# Editing a nanobody against a Methanofollis response regulator receiver protein

Target sequence: MGHNVLVVDDDRVTLEMMDLILHRIGYEPLIPQSIPEALEIARKRRPDLILLDVQMAPVDGWGFLDALLEGRAGADIPVMLFTARHLLPEEYARYGRRVVGVLEKPISPLELKEALDGYFSEGSG

Starting nanobody (VHH): QVQLVESGGGLVQAGGSLRLSCAASGSTRYISISGWYRQAPGKQRELVAAINKGGEIAYADSVKGRFTLSRDNAKNTVYLQMNSLKPEDTAVYYCNVLAYGPYWGQGTQVTVSS

Structure prediction before any mutation:
Amino acid sequence: MGHNVLVVDDDRVTLEMMDLILHRIGYEPLIPQSIPEALEIARKRRPDLILLDVQMAPVDGWGFLDALLEGRAGADIPVMLFTARHLLPEEYARYGRRVVGVLEKPISPLELKEALDGYFSEGSG
Amino acid sequence: QVQLVESGGGLVQAGGSLRLSCAASGSTRYISISGWYRQAPGKQRELVAAINKGGEIAYADSVKGRFTLSRDNAKNTVYLQMNSLKPEDTAVYYCNVLAYGPYWGQGTQVTVSS
């Protein structure tokens, strides 16, 4: 029985791959069909973690995070960034206390498992 | 996991300088961004400076021009050179990295006397 992990990414190939990988490594992925649906799932299903891509369009990951933080039901859900580019220091200054970690793409299934197992074991005592 | 060892804090007169060090060990290749926070008594912890993998740096407005962040990748160590120190800089300074999660040092006290 694994934690629920919402994946927010605008690339359907990435979403399909993450669905398979997260299941394989022992987690329960929540895969939205759109960014508005991702917000709805976050608020309604209350996942244990959101994996959030920064590089999305037309609303980037920061726009999604801003929307989540403005929503009363979703503001306390942990967000881990999952992104292909370096986090800018200005982004860290603005959002760093709201996110629980950063995973930079590409990442192997083993590395993803190590990261998520580490996160949940430290937080779940 | 990542372990952080901080050093360099202490007592200094206003106008003086200190250099803080934060040595990281463990799974350091996954560190995405490193930085320093500080927390004065009765205040919230605030970001002082941060550096990402690409070497881009940002500073809090209150320390721009006085503090310099640098990194030695071979030693997995980040340095904060603090010049022109003011009593308002008195705080516990914490090293922080973001990797698979946030990792924090134990904190080092900086006290600036008037």

The target is a response regulator receiver protein from Methanofollis, possibly a single domain of it. Residues are numbered sequentially along each chain, not by an antibody convention. Every structure here is computed, and the effect of each edit is judged from the score given to the modelled interface, not from measurement.

The site centres on a target helix bearing Pro89, Tyr92 and Ala93, and extends to a strand containing Val102. Nanobody residues Ile33, Tyr37, Leu47, Ala50 and Leu98 surround the target's Tyr92. The binding loop CDR2 lies over the target's His86 and Pro89, while CDR3 runs beside the strand. Each round makes an edit to the working design, the best sequence up to that point, and is compared with it.

## 1. A58K

Ala58, in the nanobody's CDR2, rests against the target's Pro89. With lysine in its place, predicted affinity rises, and A58K enters the working design. Lys58 keeps that contact and extends along the target helix to Glu90 and Ala93. Its long aliphatic stem probably covers surface that a methyl group cannot reach. The positive charge may also suit Glu90, although no salt bridge is modelled.

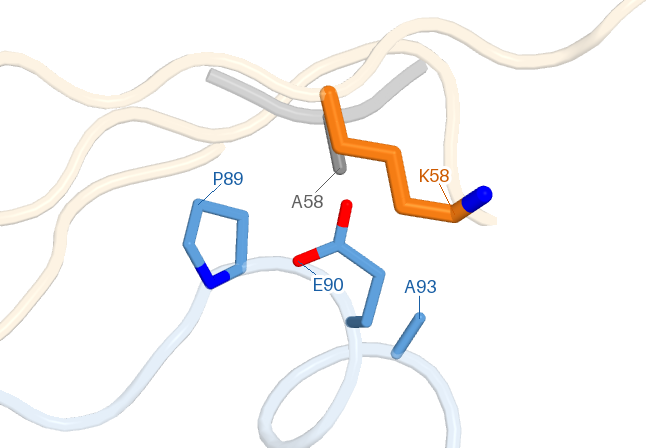
A58K beside target Pro89, Glu90 and Ala93, with the old side chain in gray, the new in orange and the target's residues in blue. Dashes in these pictures mark polar contacts in a single prediction; the text follows the consensus of the predictions, so the two can differ.

## 2. Y100R

Tyr100 of CDR3 touches Ala115 on another target helix. The arginine variant is superior by the score and becomes the working design. Arg100 contacts both Ala115 and Leu103 of the target, and the nanobody's Leu98 now reaches target Val99. A long, flexible side chain plausibly bridges helix and strand better than a rigid ring, and the target's nearby Glu111 and Glu114 may favor a cation.

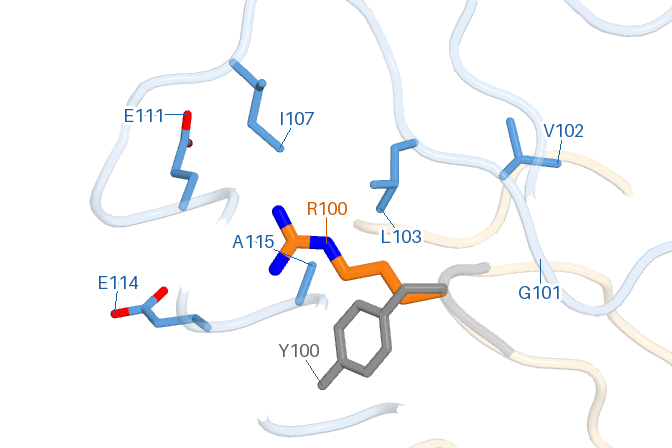
Y100R with target Leu103, Glu111, Glu114, Ala115 and neighboring residues.

## 3. E56K

Glu56 of CDR2 lies against the target's Pro89, and this edit reverses its charge. Predicted affinity holds steady, so glutamate stays. Lysine makes the same contact, which suggests that the proline meets the aliphatic portion of either side chain and is indifferent to the tip.

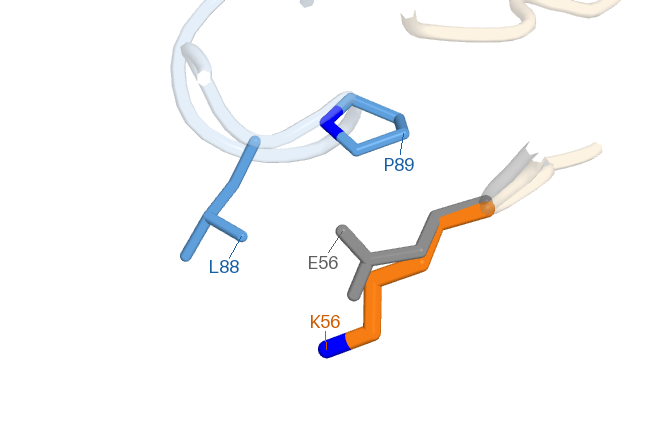
E56K near target Leu88 and Pro89.

## 4. N96Q

The nanobody's Asn96, in CDR3, hydrogen-bonds to the target's Tyr92. Lengthening it to glutamine leaves the score essentially unchanged, and the edit is not kept. Gln96 preserves the bond and also leans against the tyrosine, so either amide seems adequate. Elsewhere, the nanobody's Gln1 comes to touch target Glu122 and its Tyr103 hydrogen-bonds to that residue, without evident benefit.

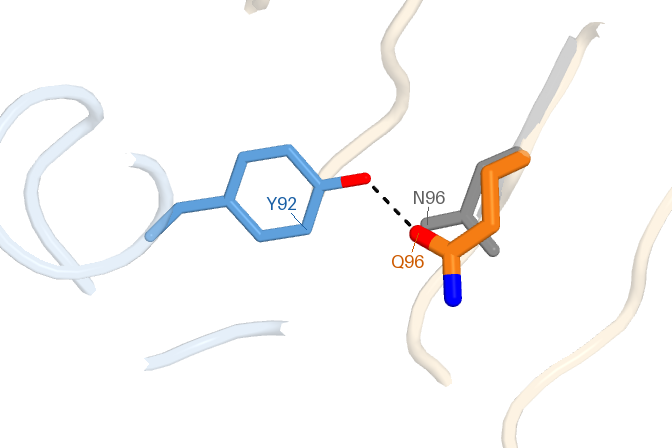
N96Q next to target Tyr92.

## 5. A99G

Ala99 of CDR3 forms a main-chain hydrogen bond with the main chain of target Val102. Removing its methyl group makes no appreciable difference to predicted affinity, and alanine is retained. Gly99 forms the same bond, so the position appears to contribute through its backbone.

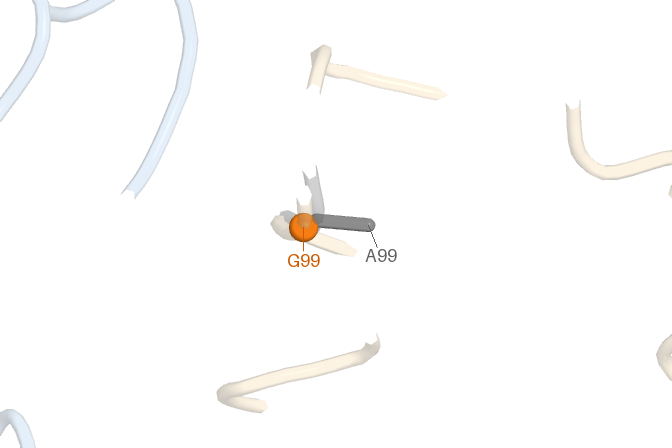
A99G, with no target residue close enough to be drawn.

## 6. G54D

Gly54 of CDR2 only grazes the target's His86. The aspartate variant scores on a par with the working design and is set aside. Asp54 lies against the histidine and hydrogen-bonds to it. At the edge of the site, such a bond may do little more than replace one with water.

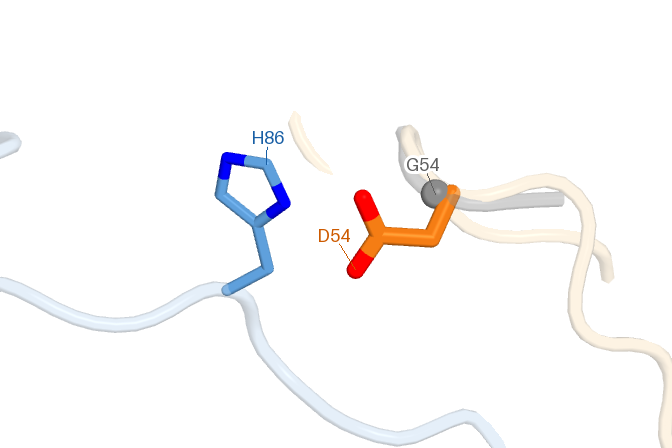
G54D beside target His86.

## 7. P102N

Pro102 of CDR3 sits against Val100, in the target loop leading into the strand. Predicted affinity rises with asparagine, and the working design becomes A58K+Y100R+P102N. Asn102 still touches target Val100 and now forms a main-chain hydrogen bond with it, while its side chain bonds to the backbone of target Gly96 and Val99.

Proline has no backbone NH to donate, so replacing it probably lets CDR3 pair more fully with the target. The nanobody's Gln1 and Tyr103 also engage target Glu122, but the same contacts brought no gain in round 4.

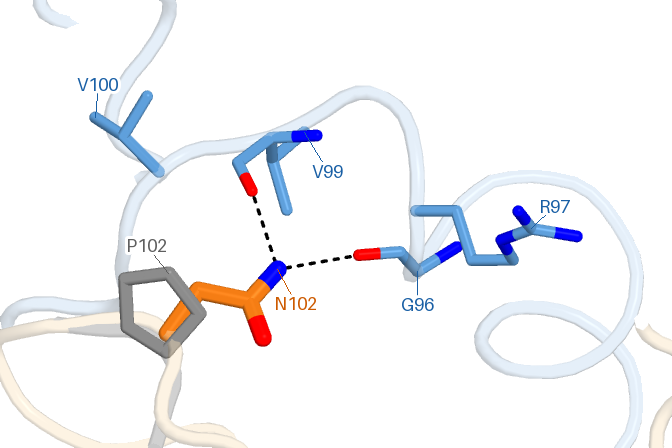
P102N with target Gly96, Arg97, Val99 and Val100.

## 8. L98I

Leu98 of CDR3 nestles among the target's Tyr92, Val99, Gly101 and Val102. Its isomer isoleucine gives a comparable score, so leucine remains. Ile98 trades target Val99 for Gly96 and keeps the other contacts. This largely nonpolar patch apparently accepts either branching pattern.

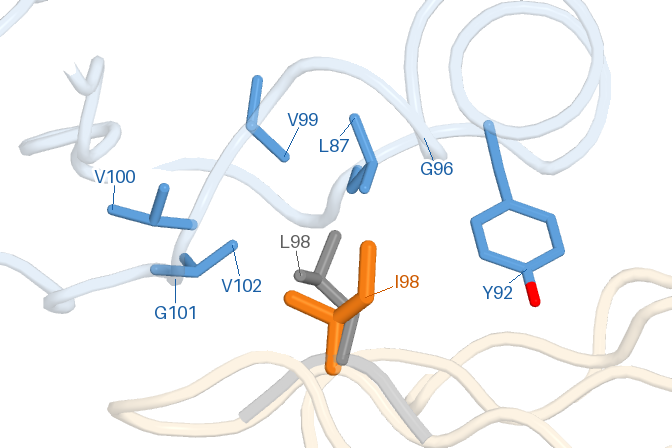
L98I among target Tyr92, Gly96, Val99, Gly101, Val102 and their neighbors.

## 9. A99L

Leucine now replaces the nanobody's Ala99, whose link to target Val102 runs through the backbone. Predicted affinity falls, and the edit is dropped. The hydrogen bond survives and the larger side chain gains no target contact, so the contacts do not explain the loss. Extra bulk may disturb the conformation of CDR3.

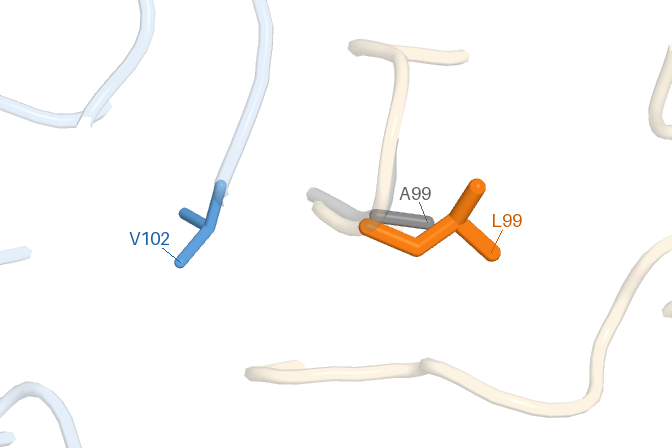
A99L near target Val102.

## 10. R100V

The nanobody's Arg100 spans the target's Leu103 and Ala115. Substituting the short, branched valine gives a design that is inferior by the score, so arginine stays. Val100 touches the same target residues, although the bond from nanobody Tyr103 to target Glu122 disappears. Since arginine also outperforms tyrosine, nonpolar contact alone seems insufficient here. Reach, positive charge or both probably matter.

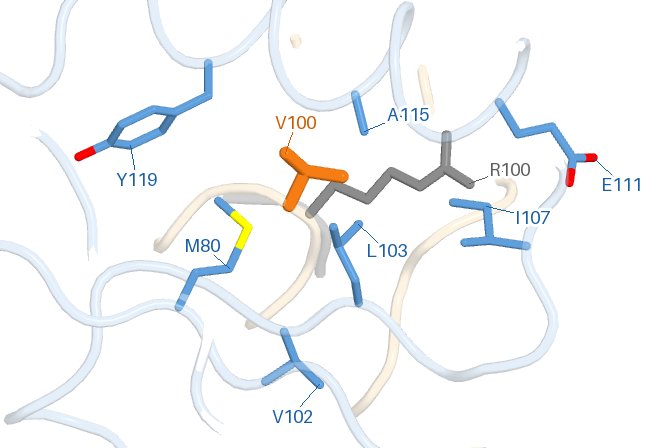
R100V with target Leu103, Glu111, Ala115 and surrounding residues.

## 11. K58R

Lys58 of CDR2 lies along the target's Pro89, Glu90 and Ala93. Exchanging it for arginine leaves predicted affinity level, and lysine is kept. Arg58 covers the same residues, consistent with a preference for a long, basic side chain of either kind.

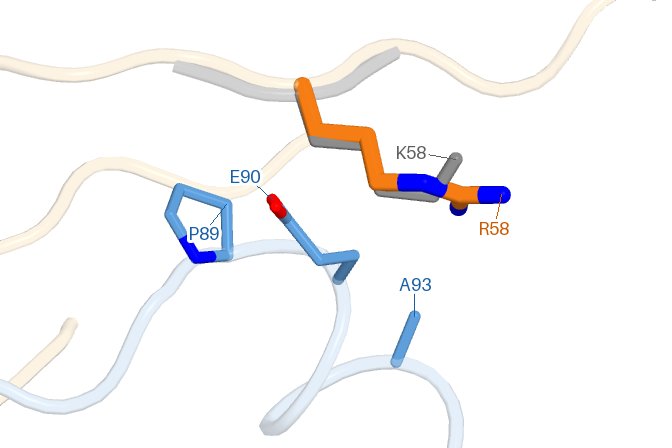
K58R along target Pro89, Glu90 and Ala93.

## 12. I33V

Ile33 of CDR1 contacts the target's Pro89 and Tyr92. The score hardly moves when it is shortened to valine, and the working design stands. Val33 keeps the tyrosine and touches target Leu87 instead of the proline. One nonpolar contact presumably compensates for the other.

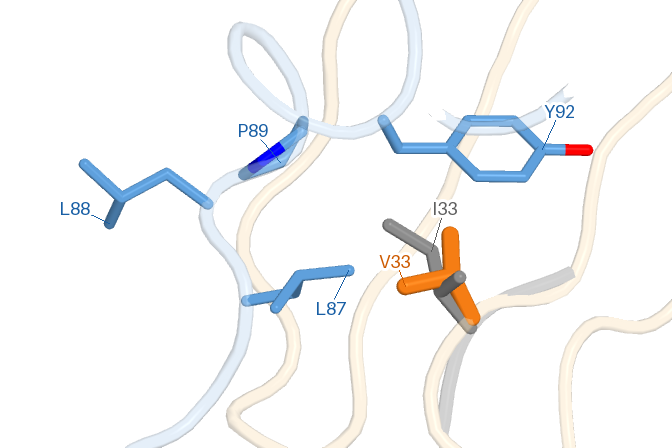
I33V with target Leu87, Leu88, Pro89 and Tyr92.

## 13. N102S

The nanobody's Asn102 bonds to the backbone of target Gly96 and Val99 through its side chain, and to target Val100 through its main chain. Serine proves roughly equivalent by the score and is not adopted. Ser102 retains only the main-chain bond, and nanobody Leu98 loses touch with target Gly101. This refines the reading of round 7: the backbone bond, shared by asparagine and serine but absent with proline, is the likelier source of that gain.

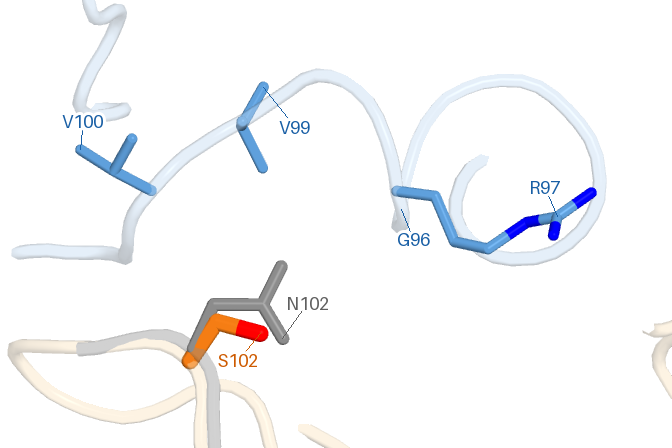
N102S with target Gly96, Arg97, Val99 and Val100.

## 14. A99Y

An aromatic ring is introduced at the nanobody's Ala99, the backbone partner of target Val102. The result is a fall in predicted affinity, and alanine remains. Tyr99 preserves the backbone bond but adds no contact, and nanobody Tyr103 loses its bond to target Glu122. Alanine and glycine are tolerated while leucine and tyrosine are not, which points to a size limit, though no clash is identified.

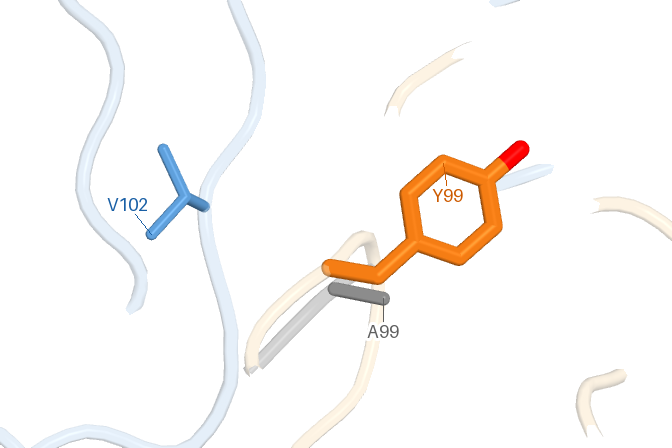
A99Y near target Val102.

## 15. G54D

Aspartate again replaces the nanobody's Gly54, at the fringe of target His86, this time with Asn102 present in CDR3. The score is about the same, so glycine stays. Asp54 once more touches and hydrogen-bonds to the histidine. Meanwhile, nanobody Gln1 and Tyr103 release target Glu122, and Arg100 leaves target Ala115. Either these changes offset the new bond or none carries much weight.

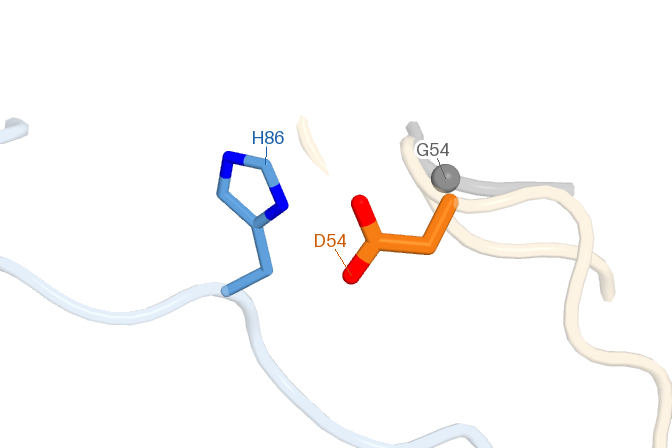
G54D beside target His86.

## 16. G54P

Proline is placed at the same CDR2 position, where Gly54 just brushes target His86. Predicted affinity neither rises nor falls appreciably, and the edit is not carried forward. Pro54 rests against the histidine. Flexible, acidic and rigid residues all fare alike, suggesting that little depends on this position.

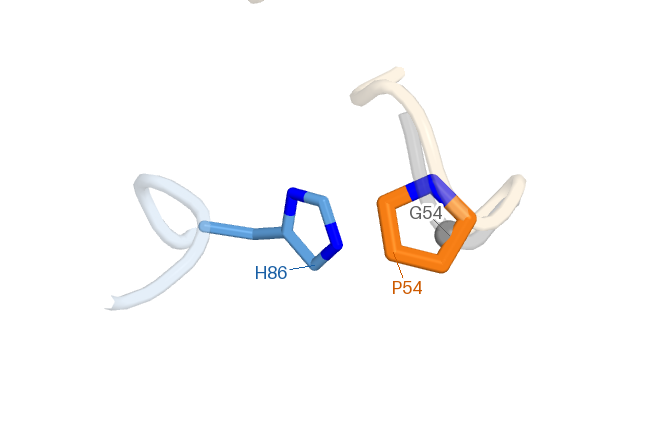
G54P beside target His86.

## 17. E56K

The charge reversal at the nanobody's Glu56, which touches target Pro89, is repeated in the current working design. The two sequences are again comparable by the score, and glutamate is retained. Lys56 keeps the proline contact, while nanobody Gln1 parts from target Glu122. Positive charge thus seems to offer no general advantage across CDR2.

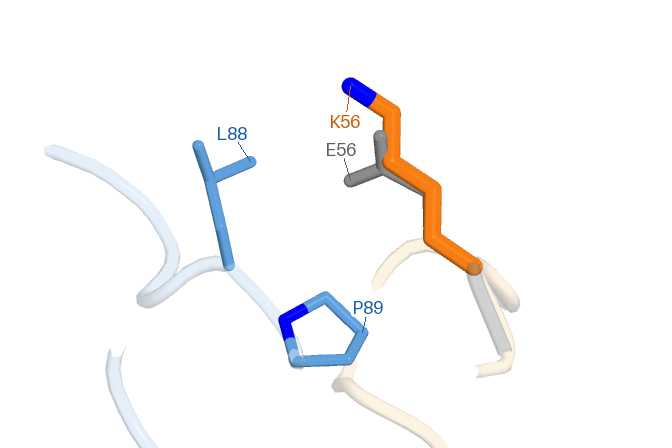
E56K near target Leu88 and Pro89.

## 18. I57S

Ile57 of CDR2 makes only glancing contact with the target's Pro89. Changing it to the small, polar serine leaves predicted affinity much as it was, so isoleucine stays. Ser57 is equally peripheral. Nanobody Tyr103 loses its bond to target Glu122 at no apparent cost, which makes that bond a doubtful explanation for the declines in rounds 10 and 14.

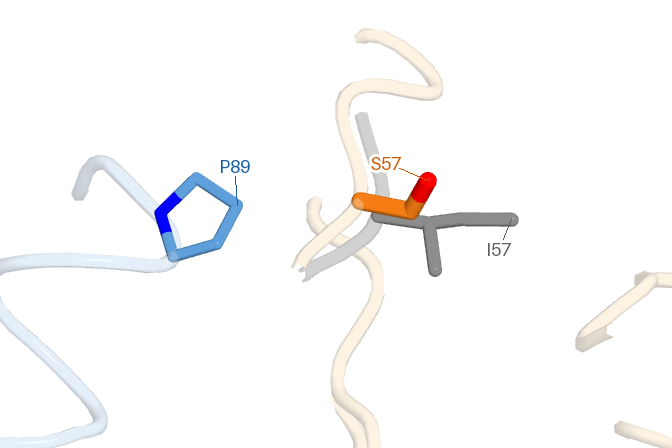
I57S near target Pro89.

## The final design and what the target favors

The best design overall is A58K+Y100R+P102N. It is far superior to the starting nanobody by the score, and its interface is predicted with confidence.

Final sequence: QVQLVESGGGLVQAGGSLRLSCAASGSTRYISISGWYRQAPGKQRELVAAINKGGEIKYADSVKGRFTLSRDNAKNTVYLQMNSLKPEDTAVYYCNVLARGNYWGQGTQVTVSS

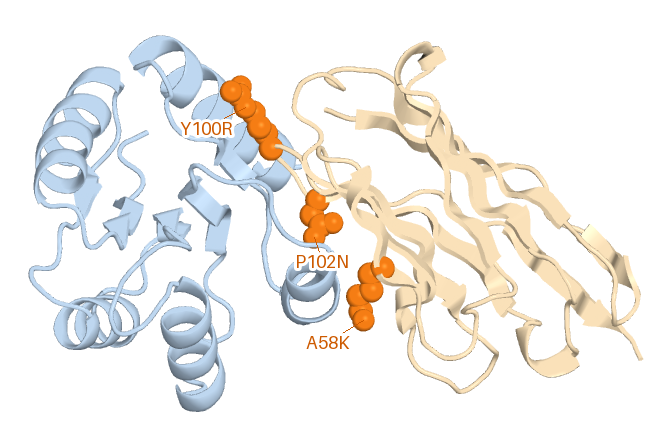
The final complex, with the target in pale blue, the nanobody in pale orange and the side chains that differ from the start as orange spheres.

The modelled interface rests on the enclosure of target Tyr92 and on backbone pairing between CDR3 and target Val100 and Val102. Around the tyrosine, the predictions accept branched aliphatic residues at nanobody positions 33 and 98 and either amide at 96. The nanobody's Tyr37, Leu47 and Ala50 complete this enclosure, but their importance is untested.

Along CDR3, the predictions favor alanine or glycine at position 99, arginine at 100 facing target Leu103 and Ala115, and a residue with a free backbone NH at 102, such as asparagine or serine. In CDR2 they favor lysine or arginine at 58, long enough to lie across target Pro89, Glu90 and Ala93.

The edits tried at nanobody positions 54, 56 and 57 offer no predicted gain, and contacts with target Glu122 come and go without tracking the score. The choices to avoid, by these predictions, are a bulky side chain at nanobody position 99, valine or tyrosine in place of arginine at 100, proline at 102, and a residue as short as alanine at 58.